Researcher: The target is an EthD domain-containing protein from Chloroflexota.

Target sequence: MYKLVILFEQPLDEQEFQVNWQKFMGLAEKLPRLRREIVSRVEQVVHAPDGRQYTRIHELIFDSRDALETALQSKAGLAAGQFLQAFTLGRMVLLTAEHMEAGEKDFRK

Starting minibinder sequence: NEWEEHFKNGGPIIKETIREAIKANGRDEKDFKELKKKVEEVFEADDLIDFDKVRELVKEYAGVDLDDPIQLWLFMLLLLA

The predicted pose of the binder on its target:
Amino acid sequence: MYKLVILFEQPLDEQEFQVNWQKFMGLAEKLPRLRREIVSRVEQVVHAPDGRQYTRIHELIFDSRDALETALQSKAGLAAGQFLQAFTLGRMVLLTAEHMEAGEKDFRK
Amino acid sequence: NEWEEHFKNGGPIIKETIREAIKANGRDEKDFKELKKKVEEVFEADDLIDFDKVRELVKEYAGVDLDDPIQLWLFMLLLLA
């Protein structure tokens, strides 16, 4: 599986961010071929060499890189991306990664 | 082109770096506005967006060849913003 990860920088106005981020979630959930959405609230940045602060980790998981690329090239992908840029003003980190996980059953064998 | 390596290495893609790449390619603010208009036309032309044409326009105006569709997608969003 393959994922797009959005690391949102700490906003100037947390309430405004929360409203816009919920709208972004609604747009992102319309992406074709989306398999999983994982959201994590950052409580503490333990270490960042540049001192940047973050508030959210947002993971969009697809079957493959091709599935992710297709989703971004769709009208839904452009709508989600345009809104993402508009409310963050680019104050985010975007990265892609291979997604691999194991269930609890696979441990201690 | 120094800007091509910048974008490919995850350097900031913002309107200022887009303008600087266009300027480094021997173009000016009129060309920035023209690139924006032409990319808007590609975006509005079909339900499926022709990213090959967007890639060609970015190469022509900014002198950078963004062959990664995800980076090209981000570049386009910031250009159109």

Modeller: All structures and binding effects discussed here are computed predictions, not measurements.

Researcher: The first trial is Asp46Glu, in a binder loop. Asp46 makes a backbone hydrogen bond with target Lys75. What does a longer acid do?

Modeller: Predicted binding is about unchanged, so the start remains the working design. Glu46 only grazes Lys75, which suggests that the hydrogen bond contributes little.

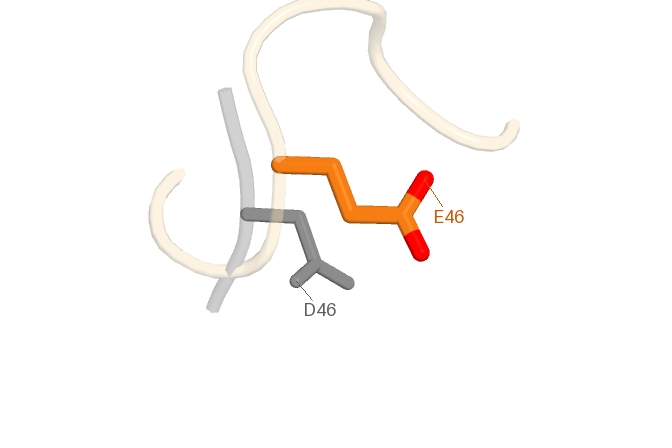
Asp46Glu, with the old side chain gray and the new one orange; target residues are blue in close-ups, but none is near enough to appear here. Only one of the repeated predictions is pictured each time, with dashes for its possible hydrogen bonds; the text goes by what most predictions agree on, which may be fewer bonds.

Researcher: And Trp73Thr, in binder helix 5? Trp73 lies against target Leu72 and Gly81 and hydrogen-bonds to the Leu72 backbone.

Modeller: The modelled interaction stays about as strong, and Trp73 is retained. Thr73 touches target Leu72 and Gln73 and hydrogen-bonds to the latter. Elsewhere, binder Phe43 and Ala81 gain contacts, while backbone bonds to target Lys75 disappear. The gains and losses may offset each other.

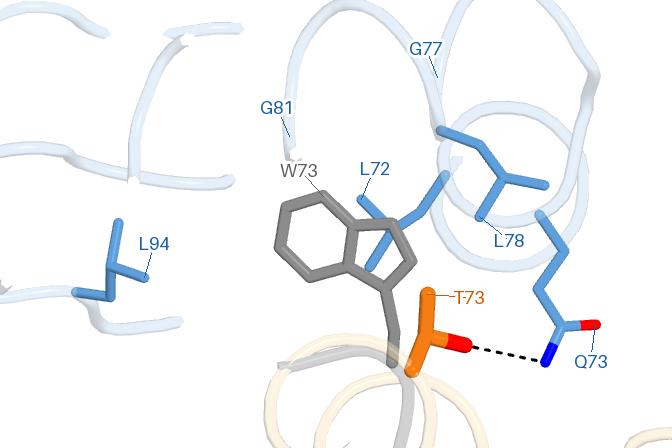
Trp73Thr, with target Leu72, Gln73 and Gly81.

Researcher: What about Ile70Val, in the same helix? Ile70 contacts target Leu68, Glu69, Leu72 and Thr96.

Modeller: It is predicted to bind far better and becomes the working design. Val70 keeps only Leu72 and Thr96, but binder Leu48, Ile49 and Phe51 gain contacts with target Ser74, Gln73 and Leu72, respectively. Binder Asp68 no longer sits near the like charge of target Glu69, although Trp73 loses its hydrogen bond. Removing one carbon probably lets the binder settle more comfortably.

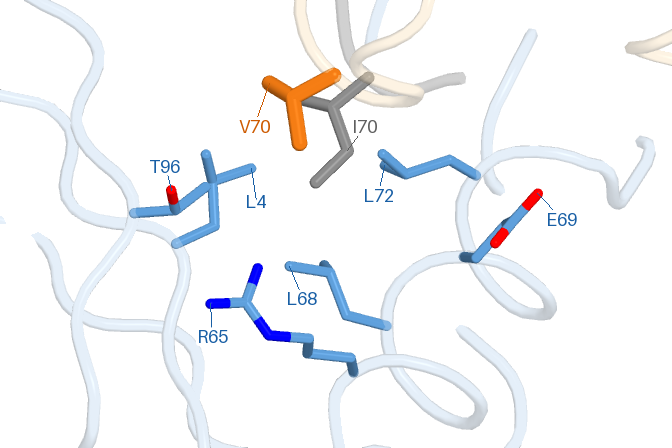
Ile70Val, with target Leu68, Glu69, Leu72 and Thr96.

Researcher: With Val70 in place, binder Trp73 still rests on target Leu72 and Gly81. How does Trp73Gln fare?

Modeller: It is a far poorer predicted binder, so tryptophan stays. No reliable bound arrangement emerges, leaving no new contacts to interpret. A flexible polar side chain may be unable to replace the ring's broad packing surface in this design.

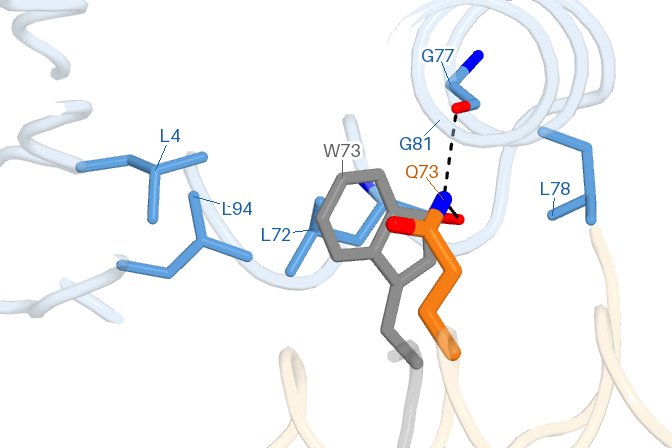
Trp73Gln, with target Leu4, Leu72 and Gly81.

Researcher: Next is Leu48Ile, in the binder loop, where leucine touches target Gln73 and Ser74.

Modeller: Predicted binding is essentially unchanged, and Leu48 stays. Ile48 scarcely reaches Gln73, and binder Ile49 loses its backbone hydrogen bond to that residue. These loop contacts seem to tolerate some loosening.

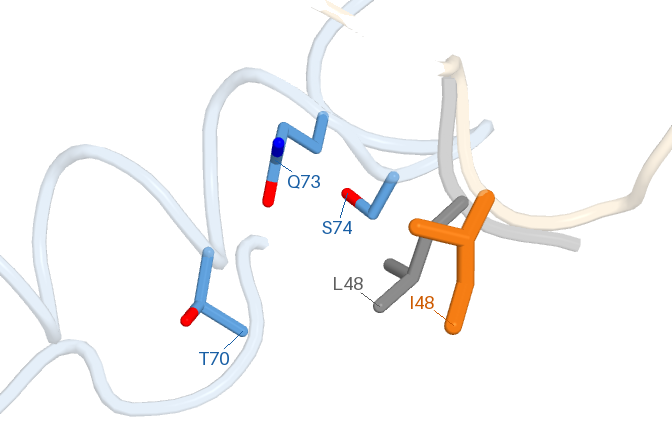
Leu48Ile, with target Thr70, Gln73 and Ser74.

Researcher: And the same exchange in helix 5, Leu74Ile? Binder Leu74 sits against Leu94 on a target strand.

Modeller: This is predicted to weaken binding and is not kept. Ile74 still meets Leu94, so the contacts do not explain the result. Isoleucine branches next to the backbone, which may suit this helical site less well.

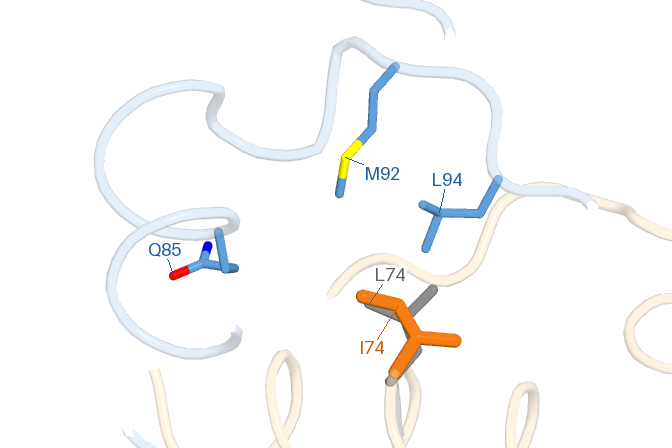
Leu74Ile, with target Gln85, Met92 and Leu94.

Researcher: Further along helix 5, binder Leu77 contacts Gly81 and Gln82 on a target helix. What does Leu77Met do?

Modeller: The modelled interaction gets weaker, so the substitution is dropped. Met77 keeps both contacts and adds target Leu78, but binder Ile49 loses its bond to target Gln73, and Phe51 leaves target Leu72. A long side chain here may hold other parts of the binder away.

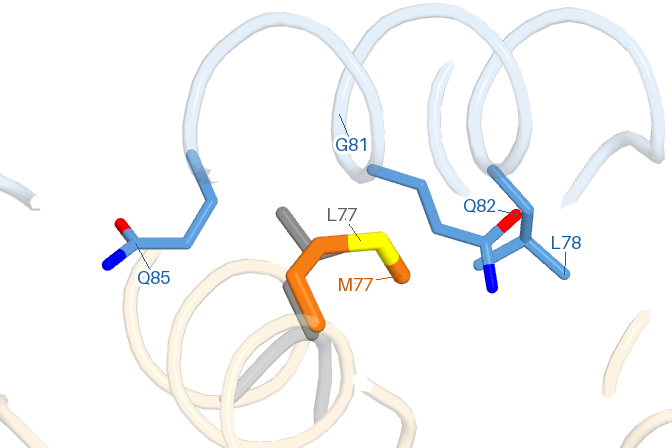
Leu77Met, with target Leu78, Gly81 and Gln82.

Researcher: Asp47Leu removes a charge from the binder loop. Asp47 only brushes target Gln73, Ser74 and Lys75.

Modeller: Predicted binding is reduced, and Asp47 stays. Leu47 makes just a glancing contact with Lys75, while binder Leu48 and Ile49 lose interactions with Gln73. Aspartate may support the loop's shape, whereas leucine finds little surface to bury itself against.

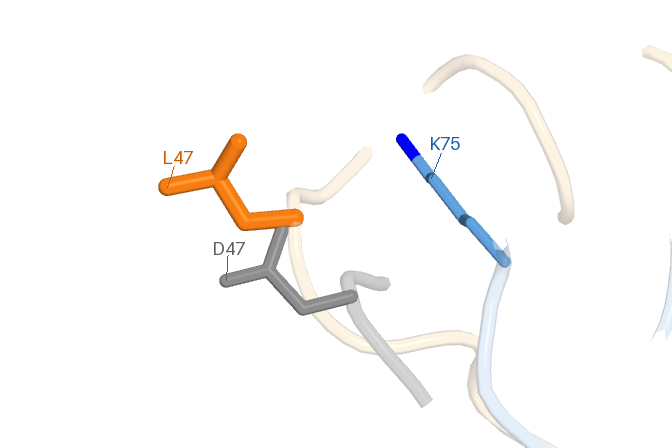
Asp47Leu, with target Lys75.

Researcher: What happens with Val70Trp? Binder Val70 currently touches target Leu72 and Thr96.

Modeller: It is predicted to bind far worse, so valine remains. Trp70 adds target Leu4 and Leu68 to those contacts, but the binder loses the Ile49 bond to target Gln73 and the Phe51 contact with Leu72. The large ring probably disturbs the surrounding fit, despite touching more itself.

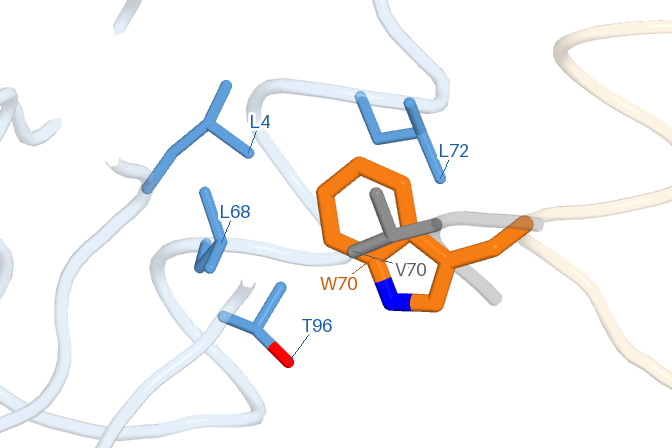
Val70Trp, with target Leu4, Leu68, Leu72 and Thr96.

Researcher: Then comes Leu78Ala, in helix 5. The binder's Leu78 leans on target Gln85.

Modeller: Predicted binding is improved, and Ala78 joins Val70 in the working design. Alanine has no persistent target contact here, and binder Ile49 loses its backbone bond, so the contacts offer no clear explanation. Alanine's strong preference for helices, or its smaller bulk, may help.

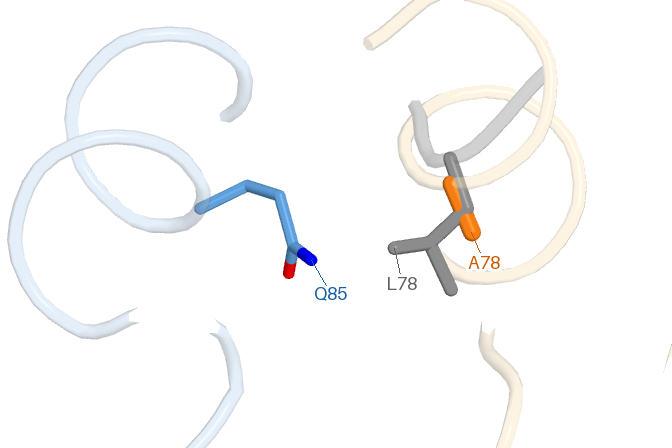
Leu78Ala, with target Gln85.

Researcher: On that design, how does Leu74Met do? Binder Leu74 still contacts target Leu94.

Modeller: It is predicted to bind about equally well, so Leu74 stays. Met74 keeps Leu94 and also reaches target Met92. Methionine seems an adequate hydrophobic replacement, with no evident benefit from its extra reach.

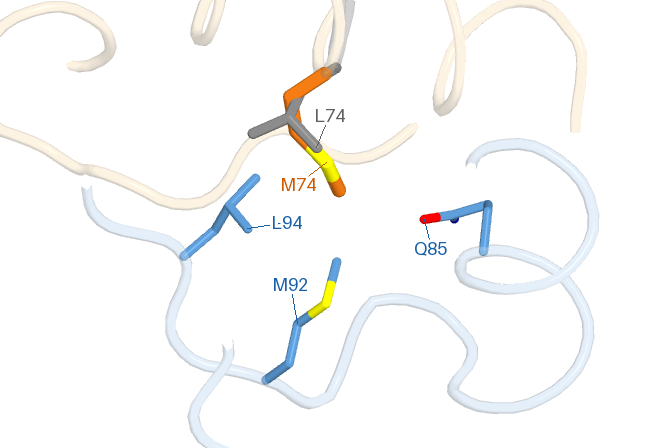
Leu74Met, with target Met92 and Leu94.

Researcher: And Phe51Val, in binder helix 4? The ring lies against target Leu72 and Gln73.

Modeller: That is a poorer predicted binder and is set aside. Val51 touches only Gln73, which binder Leu48 no longer contacts. The lost packing apparently outweighs a salt bridge gained between binder Asp68 and target Arg65 and a restored hydrogen bond from binder Trp73.

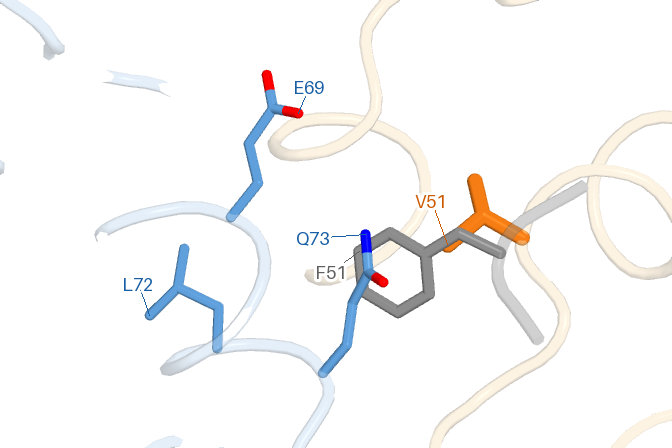
Phe51Val, with target Glu69, Leu72 and Gln73.

Researcher: Binder Met76, in helix 5, makes only faint contact with target Leu78. What about Met76Trp?

Modeller: The modelled interaction gets much weaker, and methionine stays. Trp76 rests against target Leu78, and binder Ile49 and Trp73 both gain hydrogen bonds, so the contacts do not account for the drop. The bulky ring may be hard to accommodate.

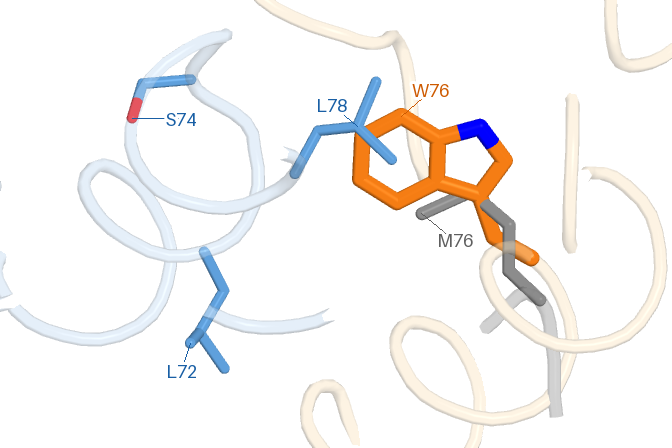
Met76Trp, with target Leu72, Ser74 and Leu78.

Researcher: Leu74Gly removes the binder side chain that meets target Leu94. What follows?

Modeller: Predicted binding is greatly reduced, so Leu74 is retained. Gly74 has no lasting target contact, binder Leu48 and Phe51 lose some packing, and Asp68 approaches the like charge of target Glu69. Glycine probably both leaves a hydrophobic patch uncovered and loosens the helix.

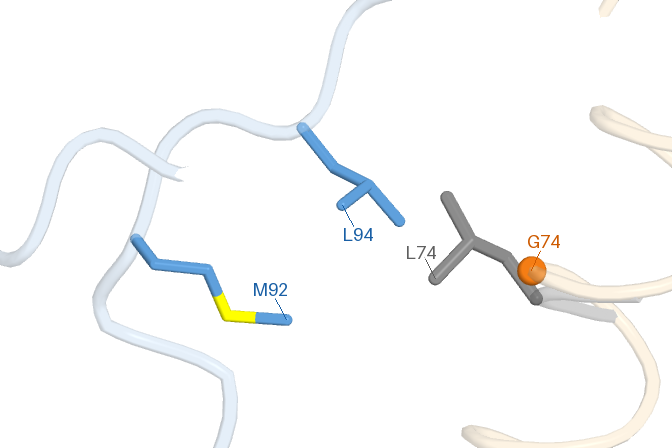
Leu74Gly, with target Met92 and Leu94.

Researcher: Val70Trp comes up again, now alongside Ala78. Binder Val70 still sits on target Leu72 and Thr96.

Modeller: It is again predicted to bind far worse and is dropped. Trp70 adds target Leu4 and Leu68 as before, while binder Phe51 loses target Leu72 and Leu74 loses target Leu94. The agreement between the two backgrounds suggests that this site has limited room.

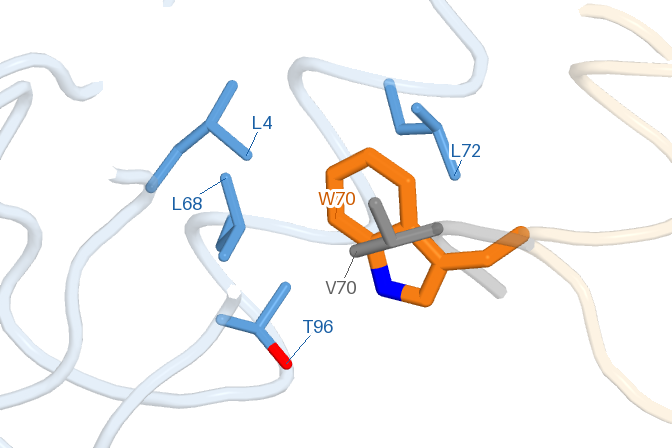
Val70Trp, with target Leu4, Leu68, Leu72 and Thr96 nearby.

Researcher: What about Leu77Ala? Binder Leu77 is in contact with target Gly81 and Gln82.

Modeller: This is predicted to strengthen binding greatly, and the working design now carries Ile70Val/Leu77Ala/Leu78Ala. Ala77 touches only Gly81. Binder Ile13 gains a backbone hydrogen bond with target Gln85, Phe43 meets target Lys75, and Trp73 reaches target Leu4, although Phe51 leaves target Leu72. Since glycine has no side chain, a small residue opposite it probably lets the helices draw together, which also fits the result for methionine.

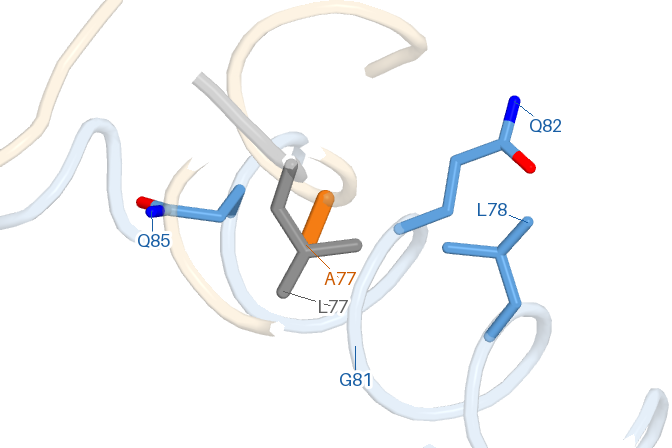
Leu77Ala, with target Leu78, Gly81 and Gln82.

Researcher: Binder Trp73 now contacts target Leu4, Leu72 and Gly81 and hydrogen-bonds to the Gly77 backbone. How does Trp73Val fare?

Modeller: It is a much poorer predicted binder, so Trp73 stays. Val73 keeps only Leu72, and binder Val70, Ala78 and Leu80 each lose a contact. Valine probably cannot fill the space, and its side chain cannot hydrogen-bond. The similarly sized threonine is tolerated, but in the starting design and with a hydrogen bond of its own.

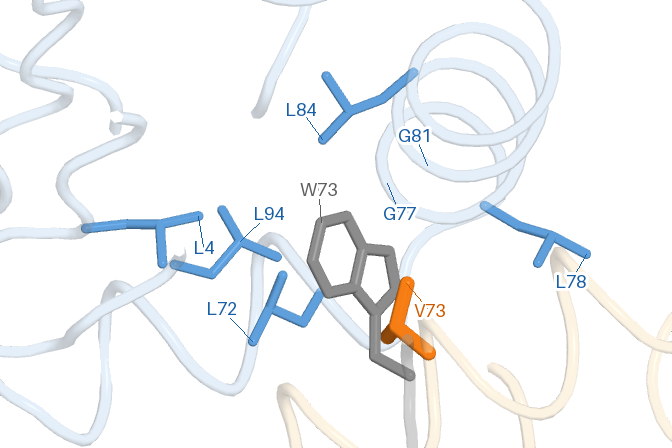
Trp73Val, with target Leu4, Leu72, Gly77 and Gly81.

Researcher: And Leu74Phe? Binder Leu74 now touches target Gln85 and Leu94, with a backbone hydrogen bond to Gln85.

Modeller: Predicted binding is about unchanged, and leucine remains. Phe74 keeps those interactions and adds target Leu84 and Met92, while binder Asp68 moves near target Glu69. Repulsion between the acids may cancel the added packing.

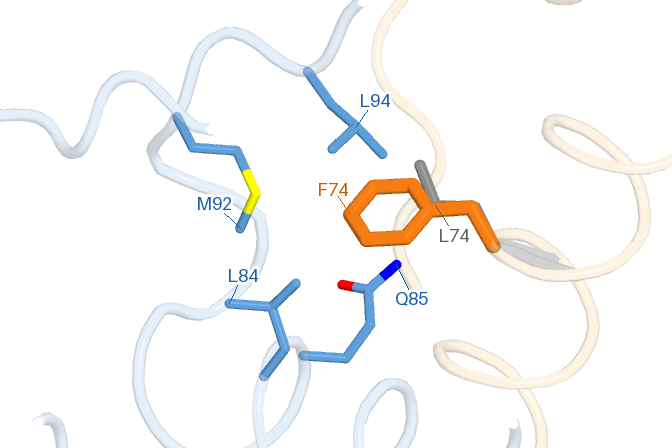
Leu74Phe, with target Leu84, Gln85, Met92 and Leu94.

Researcher: What does Phe51Asn do? Binder Phe51 now rests only on target Gln73.

Modeller: The modelled interaction holds roughly level, so Phe51 stays. Asn51 keeps the Gln73 contact. With the ring already away from target Leu72, replacing it may cost less than in the valine trial.

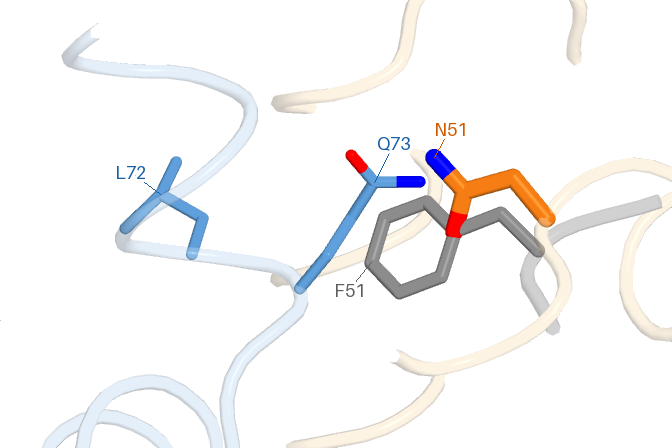
Phe51Asn, with target Leu72 and Gln73.

Researcher: Which design comes out best overall?

Modeller: Ile70Val/Leu77Ala/Leu78Ala, which is predicted to bind far better than the start and has a confidently modelled interface.

Final sequence: NEWEEHFKNGGPIIKETIREAIKANGRDEKDFKELKKKVEEVFEADDLIDFDKVRELVKEYAGVDLDDPVQLWLFMAALLA

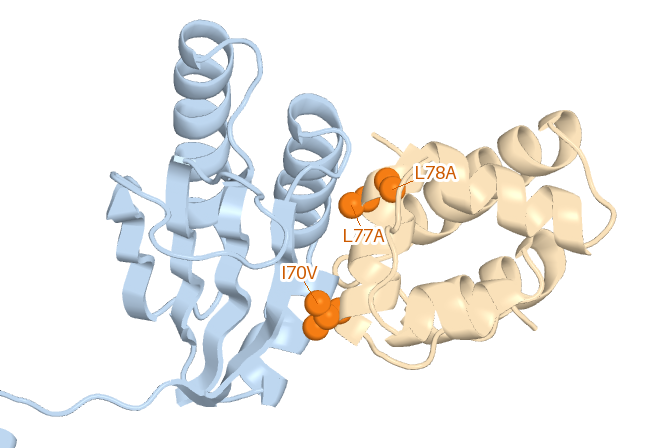
The final complex, with the target pale blue, the binder pale orange and the side chains of Ile70Val/Leu77Ala/Leu78Ala as orange spheres.

Researcher: So what does this target want from a binder?

Modeller: The predictions favor a close-fitting helix 5 that combines small side chains with larger hydrophobic anchors. The small ones are valine at binder position 70, against target Leu72 and Thr96, alanine at 77, opposite target Gly81, and alanine at 78, beside target Gln85. The anchors are Trp73, spanning target Leu4, Leu72 and Gly81, and leucine at 74, over target Leu94, where methionine or phenylalanine does about as well.

Binder Phe43, Leu48, Ile49 and Phe51 add support along the target stretch from Gln73 to Leu78. Similar side chains are tolerated at binder positions 46 and 48, as is asparagine at 51 in the final design.

The predictions disfavor tryptophan at 70 or 76, long side chains at 77, glutamine or valine at 73, glycine or isoleucine at 74, leucine at 47, and valine at 51 when the ring there reaches target Leu72. Both large gains in predicted binding come from smaller side chains that touch less themselves while other residues gain contacts, so judge a substitution by the fit of the whole interface.